The site on this YbgC/FadM family acyl-CoA thioesterase from Pseudomonadota poses a two-part chemical problem. A strand offers backbone groups that need hydrogen-bond partners, while beside it a patch of tyrosines and aliphatic side chains calls for a nonpolar surface of matching shape. A minibinder has to serve both at once.

Target sequence: MANVLKKFTYQTKIYYEDTDAGGIVYYANYLKYFERARTELIYSFGYNHKELNDKFDIKIVVHKFSITYKKPIFFEDKIIVESFVRDVSNLRIEMAQNVLRDKEVLAEAMVELVTIDNMGKPKIIPEDLKVKLSSCIQLKT

Starting binder: QRHLRIRISSDGSRFEIEVEFDGVRLTARRDADGDIHAPIEFPFRPDDDESIARPVSPDEKSAVLAAYQAAMDAVRFQDDDRALARLERVLS

Predicted structure:
């Protein structure tokens, strides 16, 4: 049986400020779209980054990020960022993220997130959040 | 201590740039199909007992983004002289 991953989506439009003189989105801005998509995923579970920090002493930070750029994003494109939780442990979250225009994949990414306290030391993900993230990874048997 | 290393290689239609600074490692490479691969790894703090990841300050985030864009432009335009000058300027 195939593993069924829950899909989260974030939609946005591309403005002049996102693009270079040739009308193509700056590659560094893709990182921002991916980050916003991950933040919306956290919101969907009833958390936000300020609450995680202030009440739980947790920061979610990027350890590794890998992007494959296939096709450019253009000025005034409407894009969708899809996000999938691939794996969750006590200290790490692995996600896949894609950028699409309509049904065309423009970029693919894998990201490894780690959870730390405000002193930069490893901090275990709150159990409620870990359960919610883990529920996005569904095996069919 | 800022530790800056830049390596550029090109061979026919392939172009690769690797930038390492402050423990951050990024690589940008165009493959034969024209796709650009751009992994980034952020540093572990060397003095932590269980070194996993070091938080990136706002100033470091800006430098990472600028370096990332410069490296990607180098791959897109295959212009190593411009890439070196830009990277040395933003990471100096």
């Amino acid at each position: 049986m195939a593993n069924v991953l829950k899909k989260f989506t974030y939609q946005t439009k591309i403005y002049y400020e996102d693009t270079d003189a040739g009308g193509i989105v700056y590659y560094a801005n893709y990182l921002k779209y991916f980050e916003r998509a991950r933040t919306e995923l956290i919101y969907s579970f009833g958390y936000n980054h300020k609450e995680l920090n202030d009440k739980f002493d947790i920061k979610i930070v990027v350890h590794k990020f890998s992007i494959t750029y296939k096709k450019p994003i253009f000025f005034e494109d409407k894009i969708i960022v899809e996000s999938f939780v691939r794996d969750v442990s006590n200290l790490r979250i692995e996600m896949a993220q894609n950028v699409l225009r309509d049904k065309e994949v423009l970029a693919e990414a894998m990201v490894e997130l780690v959870t730390i306290d405000n002193m930069g030391k490893p901090k275990i993900i709150p159990e409620d959040l870990k359960v919610k993230l883990s529920s996005c990874i569904q095996l069919k048997t | 201590q800022r530790h800056l290393r830049i390596r550029i290689s090109s061979d026919g239609s392939r172009f690769e740039i690797e930038v390492e600074f402050d423990g951050v490692r990024l690589t940008a490479r165009r493959d034969a199909d024209g796709d650009i691969h751009a992994p980034i790894e952020f540093p572990f703090r060397p003095d932590d007992d269980e070194s996993i990841a070091r938080p990136v300050s706002p100033d470091e985030k800006s430098a990472v983004l600028a370096a990332y864009q410069a490296a990607m432009d180098a791959v897109r335009f295959q212009d190593d002289d411009r890439a070196l000058a830009r990277l040395e300027r933003v990471l100096s």

Every structure and outcome here is predicted by computation, and none has been measured.

In the starting model, the binder's fourth strand runs alongside the target's, with Ile36, Ala38, Ile40 and Phe42 making backbone hydrogen bonds to target Tyr69, Ile67, Phe65 and His63, respectively. From the binder's first helix, Leu65, Tyr68, Gln69, Met72 and Arg76 cover the patch around target Tyr27. Each trial edits the best design so far and is compared with it.

## Trial 1: Two aspartates

Asp35Glu lengthens a strand residue that lies against target Thr68 and forms a salt bridge with target Lys70. Asp48Leu changes a loop residue with no lasting target contact.

The pair comes out behind in the prediction. Glu35 keeps the same partners and Leu48 finds none, while binder Pro39 slips off target Ser66. The contacts do not reveal which edit is responsible.

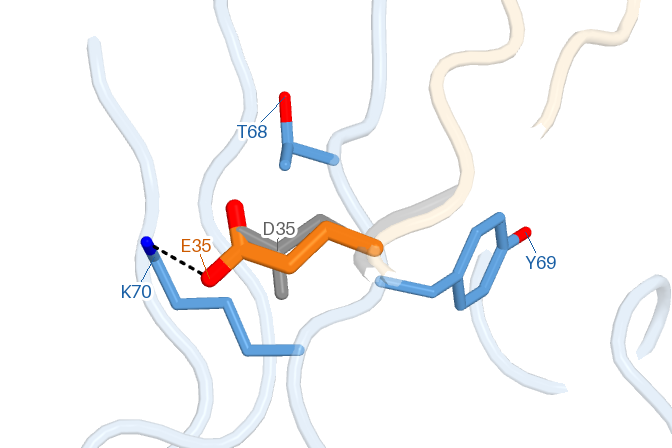
Asp35Glu beside target Thr68, Tyr69 and Lys70, with the old side chain gray, the new one orange and target residues blue. In every panel, a dashed line is a polar contact in that particular model; the text goes by what most predictions agree on, which may be fewer bonds.

## Trial 2: Strand, loop and helix

His37Phe removes a hydrogen bond to target Thr68, and Ile52Gln alters a loop residue off the interface. Gln69Tyr replaces a helix amide that bonds to the backbone of target Tyr27 and Ala28.

In the prediction, this design falls behind, and the binder shifts on the target. Phe37 now meets target Ser66, and the new tyrosine rests on target Tyr27, Ala28 and Leu31. Trading directional hydrogen bonds for packing probably loosens the alignment.

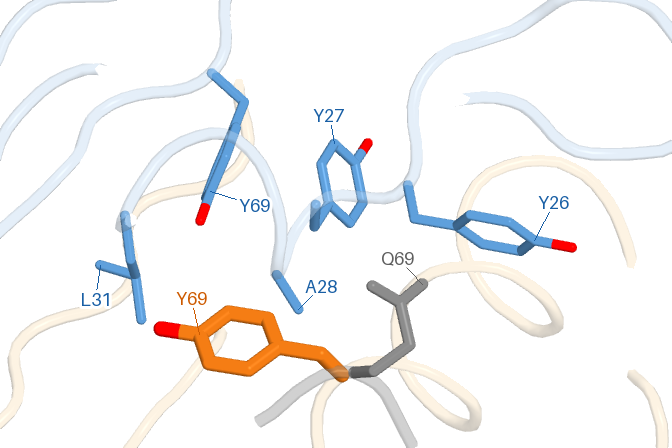
Gln69Tyr among target Tyr26, Tyr27, Ala28 and Leu31.

## Trial 3: A charge reversal and two alanines

Asp35Arg reverses the charge facing target Lys70. Met72Ala trims a helix residue touching target Tyr27 and Tyr69, and Arg76Ala removes one that touches target Tyr27 and pairs with target Asp20.

The prediction puts the result far behind. The binder cannot be placed reliably, so there are no new contacts to read. Repulsion from the lysine and loss of helix packing could both contribute.

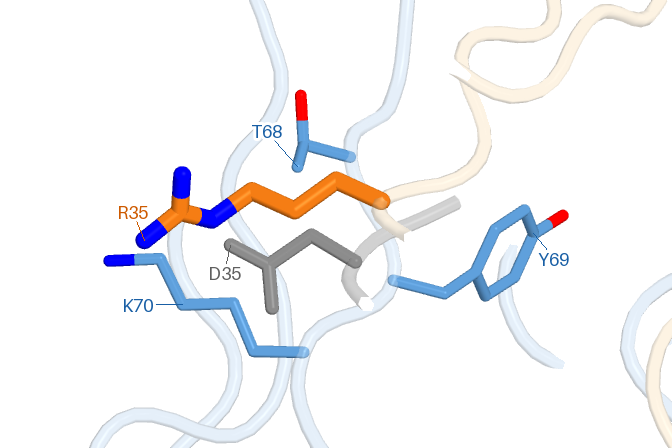
Asp35Arg near target Thr68, Tyr69 and Lys70.

## Trial 4: Three smaller side chains

Phe44Asn replaces a loop ring resting on target His63. Ile52Val shortens a loop residue without a stable partner, and Asp73Ser changes a helix residue that grazes target Tyr27.

Together they come out behind in the prediction. Asn44 makes a backbone hydrogen bond with target His63, Val52 reaches target Gly120 and Lys121, and Ser73 sits free. These gains may not repay the lost aromatic packing, or binder Leu65 parting from target Leu31.

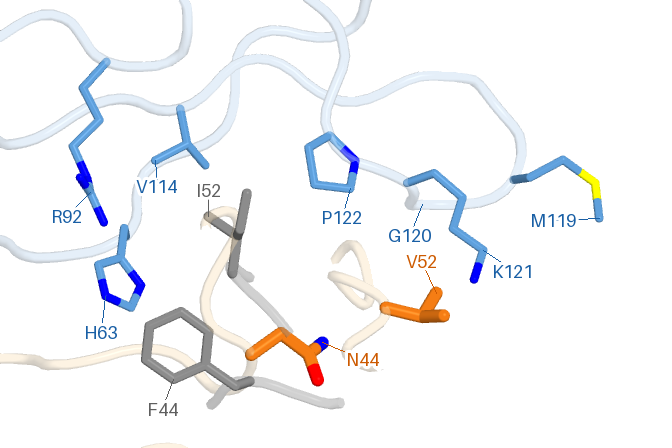
Phe44Asn and Ile52Val with target His63, Val114, Gly120, Lys121 and Pro122.

## Trial 5: Neighbors on the helix

Tyr68Val removes a ring that contacts target Tyr27, Ala28 and Leu31 and hydrogen-bonds to target Tyr69. Gln69Trp replaces the amide bonded to the target's backbone, and Arg45Met alters an unengaged loop residue.

This variant lands far behind in the prediction, with no dependable binding arrangement. A plausible reading is that valine leaves a hollow while the adjacent tryptophan cannot reproduce glutamine's hydrogen bonds.

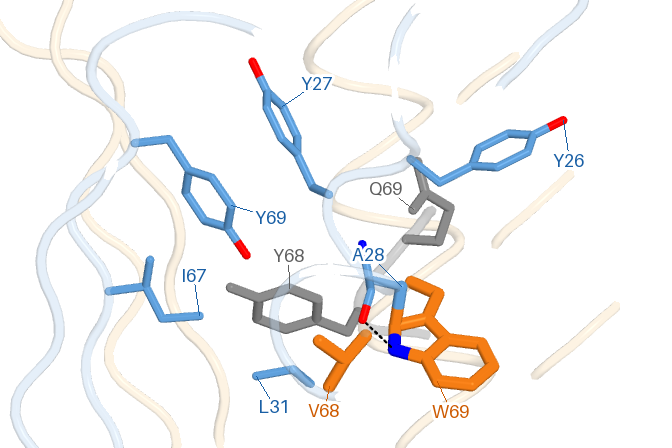
Gln69Trp and Tyr68Val facing target Tyr26, Tyr27, Ala28, Leu31 and Tyr69.

## Trial 6: Serine on the strand

His37Ser, made alone, shrinks the residue that touches and hydrogen-bonds to target Thr68.

Serine comes out behind in the prediction. It still touches the threonine, but the hydrogen bond disappears, as does the salt bridge from binder Asp35 to target Lys70. Like the earlier phenylalanine, it suggests that histidine supplies a useful combination of reach and polarity.

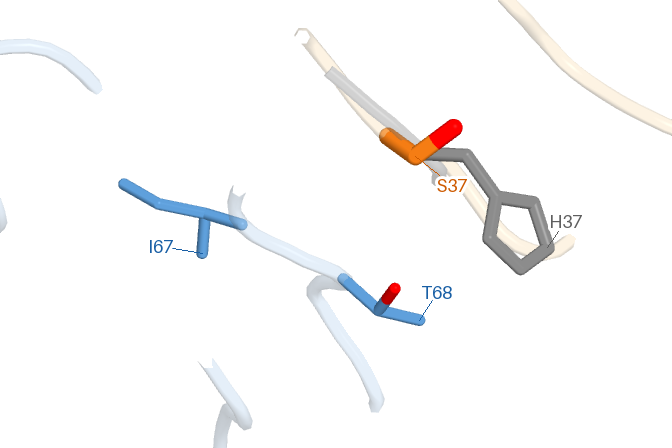
His37Ser beside target Ile67 and Thr68.

## Trial 7: Valine on the helix

Met72Val puts a short, branched side chain where flexible methionine lies against target Tyr27 and Tyr69.

The edit comes out ahead in the prediction and is carried forward. Val72 keeps both tyrosine contacts. Elsewhere, binder Ala53 gains a backbone hydrogen bond with target Gly120, and binder Tyr68 leaves target Tyr27. Valine may cover the same patch with less side-chain freedom to give up.

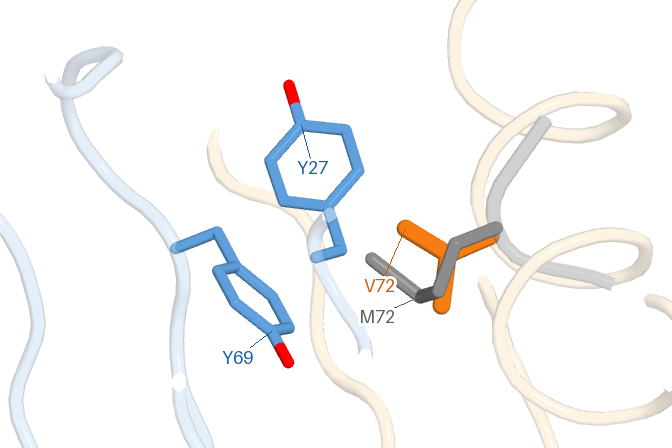
Met72Val against target Tyr27 and Tyr69.

## Trial 8: Amide, isomer and proline

Asp35Gln neutralizes the partner of target Lys70, Ile36Leu reshapes the strand residue against target Tyr69, and Arg45Pro changes a loop position with no regular target contact.

The combination finishes far behind in the prediction. Gln35 keeps its packing without the salt bridge, Leu36 adds target Tyr27, and binder Ala53 loses target Ile116. Such modest changes hardly explain the drop. Proline might strain the loop, but it is not tested alone.

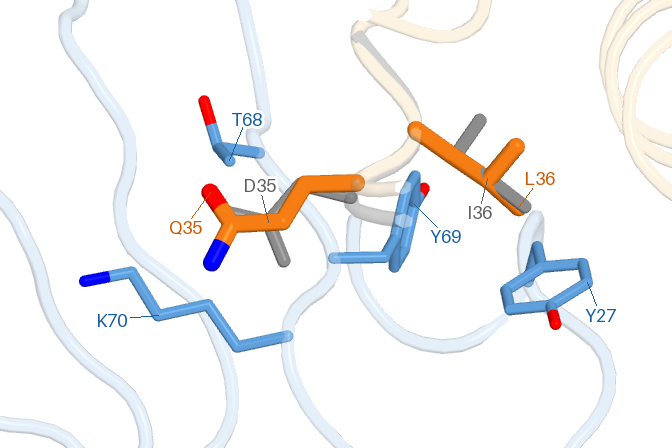
Ile36Leu and Asp35Gln with target Tyr27, Thr68, Tyr69 and Lys70.

## Trial 9: Loop flexibility

Asp47Gly loosens the loop at a position clear of the target, while Ile52Pro stiffens it where isoleucine brushes target Met119 and Gly120.

The prediction has the two designs about level, so neither edit is kept. Gly47 skims target Pro122, and Pro52 skims target Gly120. Both positions seem too peripheral here to matter much.

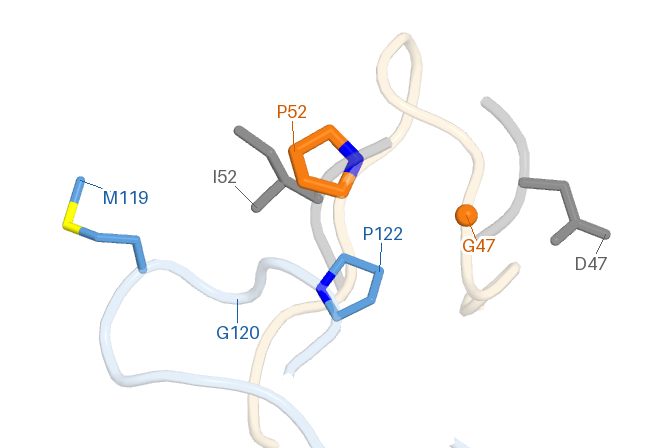
Ile52Pro and Asp47Gly near target Met119, Gly120 and Pro122.

## Trial 10: Redistributing charge

Asp35Gln again removes the charge paired with target Lys70. Pro39Asp replaces a mid-strand proline touching target Ser66, and Arg54Gly strips a loop side chain that has no settled partner.

This set moves ahead in the prediction, and all three edits stay. Gln35 still lies against target Thr68 and Lys70, Asp39 keeps target Ser66, and Gly54 grazes target Ile116. Replacing proline may regularize the strand, and glycine may let the loop settle, but the credit cannot be divided.

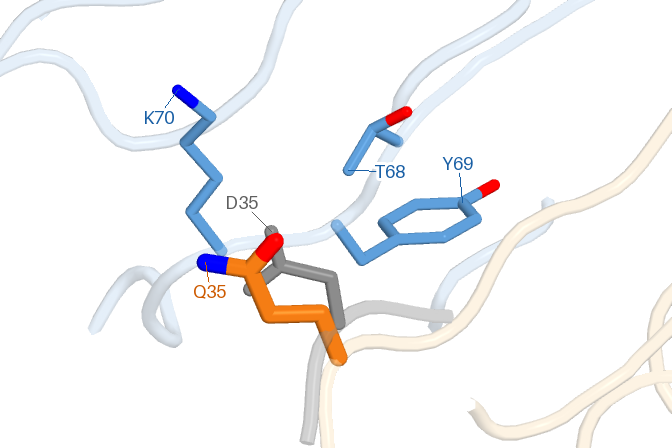
Asp35Gln next to target Thr68, Tyr69 and Lys70.

## Trial 11: One smaller, one larger

Ile40Val trims a strand residue that meets target Phe65 through both backbone and side chain. Tyr68Trp enlarges the helix ring touching target Ala28, Leu31 and Tyr69.

The pair comes out ahead in the prediction and joins the best design so far. Val40 keeps only its backbone bond. Trp68 covers target Ala28, Leu31 and now Ile67, and still hydrogen-bonds to target Tyr69. In the loop, binder Asp49 gains a salt bridge with target Lys121, and Gly54 a backbone bond with target Val62, although binder Arg76 loses its bridge to target Asp20. The larger ring plausibly fills the patch more fully.

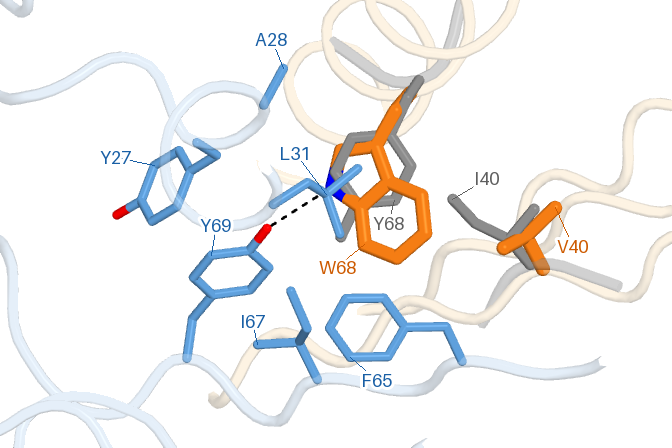
Tyr68Trp and Ile40Val among target Ala28, Leu31, Phe65, Ile67 and Tyr69.

## Trial 12: Added nonpolar bulk

Val40Ile restores isoleucine opposite target Phe65. Ala53Phe enlarges a loop residue in light contact with target Val61, Val62 and Val114.

The result is roughly even in the prediction and is set aside. Ile40 regains side-chain contact with target Phe65, and Phe53 lies on target Ile116 and Gly120. Extra contact here apparently brings no net benefit.

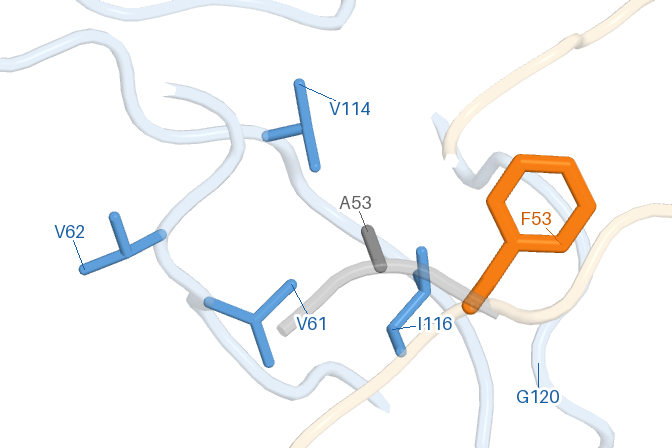
Ala53Phe with target Val61, Val62, Val114, Ile116 and Gly120.

## Trial 13: The middle of the loop

Glu50Val changes a residue with no persistent contact, and Ser51Asn one that brushes target Gly120 and Lys121.

Neither design pulls ahead in the prediction, so the edits are dropped. Val50 stays free and Asn51 just reaches target Gly120. The salt bridge from binder Asp49 to target Lys121 vanishes, which suggests that it contributes little.

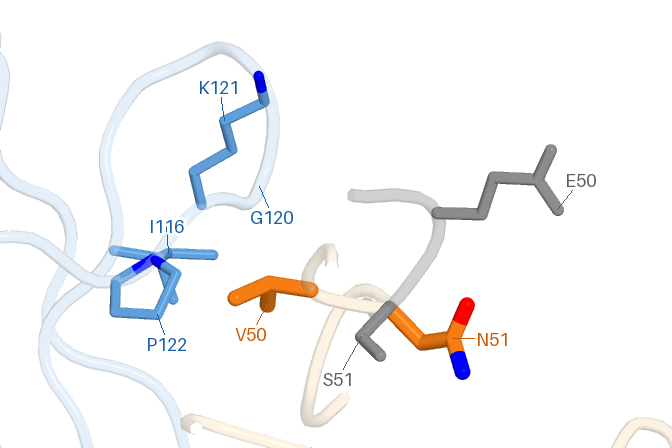
Ser51Asn and Glu50Val near target Ile116, Gly120, Lys121 and Pro122.

## Trial 14: Aliphatic strand residues

Ile36Leu and Val40Ile alter residues whose backbones pair with target Tyr69 and Phe65.

They come out about level in the prediction and are not adopted. Leu36 adds target Tyr27 and Ile40 leans on target Phe65, while binder Lys61 loses a salt bridge with target Glu35. The backbone bonds persist and may matter more than side-chain shape.

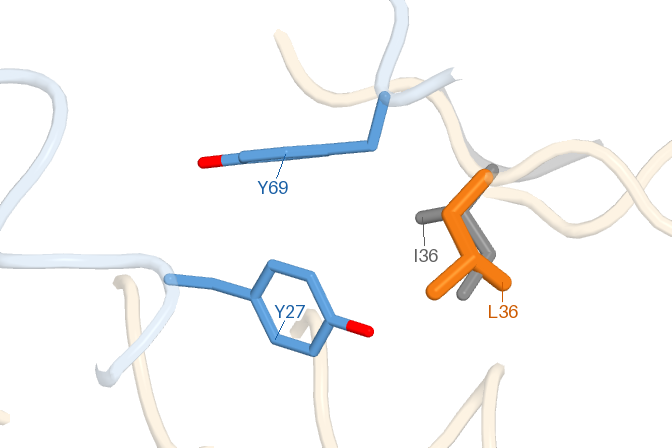
Ile36Leu against target Tyr27 and Tyr69.

## Trial 15: The same pair with an acid

Ile36Leu and Val40Ile return opposite target Tyr69 and Phe65, joined by Ser62Asp at a helix position off the interface.

Again the prediction is close to a tie, and nothing is kept. Leu36 and Ile40 repeat their contacts. Asp62 finds no partner, which probably explains why its charge makes little difference.

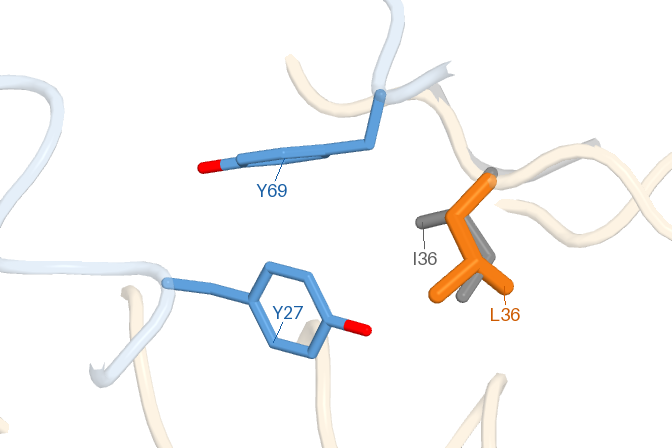
Ile36Leu in this variant, beside target Tyr27 and Tyr69.

## Trial 16: Two phenylalanines

Phe42Met replaces a strand ring touching target Val62. Phe44Tyr adds a hydroxyl to the loop ring lying on target His63, Val114 and Pro122.

This design runs about even in the prediction and is passed over. Met42 keeps the backbone bond to target His63 and moves its packing there, while Tyr44 retains the old ring's partners. Both substitutes seem to preserve enough nonpolar surface.

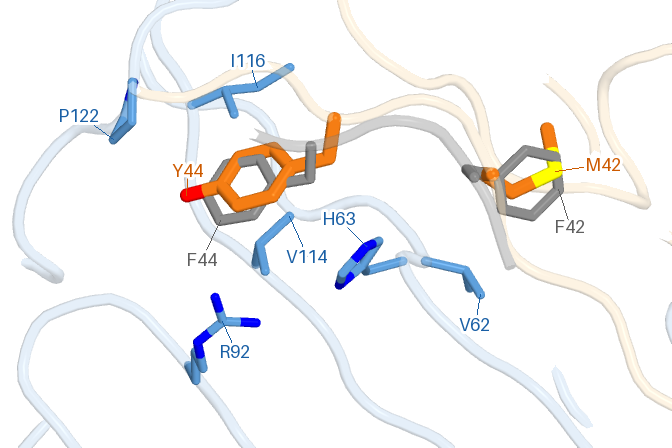
Phe44Tyr and Phe42Met with target Val62, His63, Val114 and Pro122.

## Trial 17: An amide in mid-strand

Ala38Asn puts a larger, polar side chain on the residue whose backbone pairs with target Ile67.

The prediction places it behind, so alanine stays. Asn38 keeps the pairing, and also touches and hydrogen-bonds to target Tyr69, but binder Arg76 loses target Tyr27. Crowding, or the cost of stripping water from the amide, may outweigh the new bond.

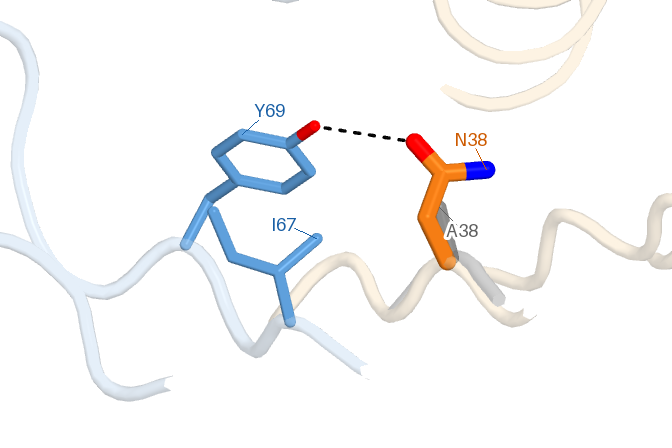
Ala38Asn beside target Ile67 and Tyr69.

## Trial 18: Three conservative swaps

Ile17Val trims a second-strand residue outside the interface. Ile36Leu changes the residue against target Tyr69, and Ser51Asn the one grazing target Gly120 and Lys121.

The trio finishes about level in the prediction and is not retained. Val17 stays out of contact, Leu36 again adds target Tyr27, and Asn51 skims target Gly120. Such mild changes appear to leave the fit largely intact.

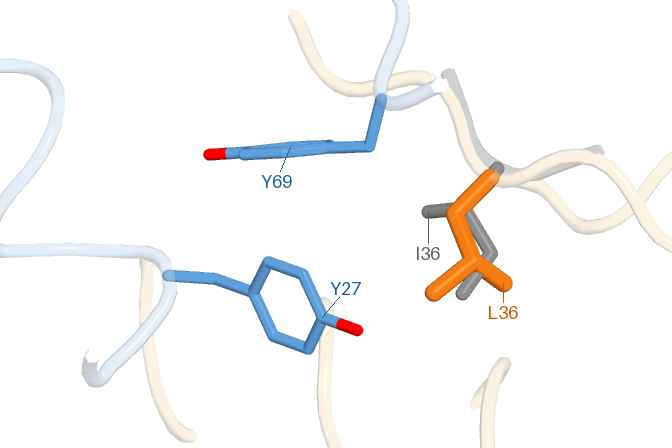
Ile36Leu with target Tyr27 and Tyr69.

## The resulting design

The overall best is the design from trial 11, carrying Asp35Gln, Pro39Asp, Ile40Val, Arg54Gly, Tyr68Trp and Met72Val. It comes out far ahead of the start in the prediction, with a confidently modelled interface.

Final binder: QRHLRIRISSDGSRFEIEVEFDGVRLTARRDADGQIHADVEFPFRPDDDESIAGPVSPDEKSAVLAAWQAAVDAVRFQDDDRALARLERVLS

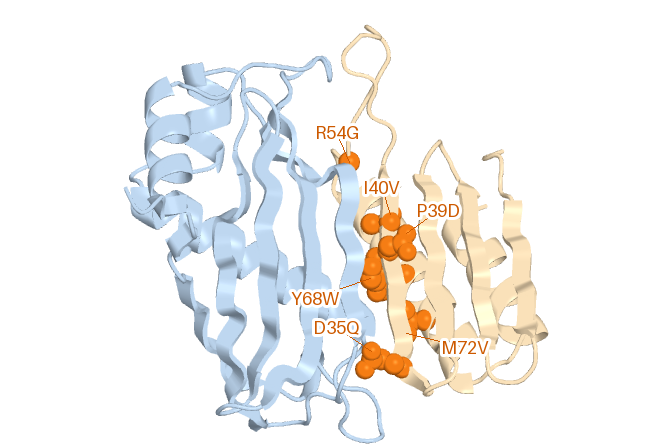
The whole final complex, with the target pale blue, the binder pale orange and side chains that differ from the start as orange spheres.

## What this target wants

The predictions favor a strand that pairs with the target through binder positions 36, 38, 40 and 42. They prefer histidine at 37 and alanine over asparagine at 38. They accept isoleucine or leucine at 36, valine or isoleucine at 40, and phenylalanine or methionine at 42, followed by an aromatic ring at 44. The salt bridge at 35 appears dispensable.

On the binder's helix, they favor a large aromatic that can hydrogen-bond at 68, glutamine at 69 to engage the target's backbone, and compact valine at 72 against target Tyr27.

The largest predicted losses come from combined edits, so the cautions are inferences. Avoid arginine at 35 together with alanines at 72 and 76, and valine at 68 beside tryptophan at 69. Proline at 45 is also suspect, since its companion edits are tolerated in other trials.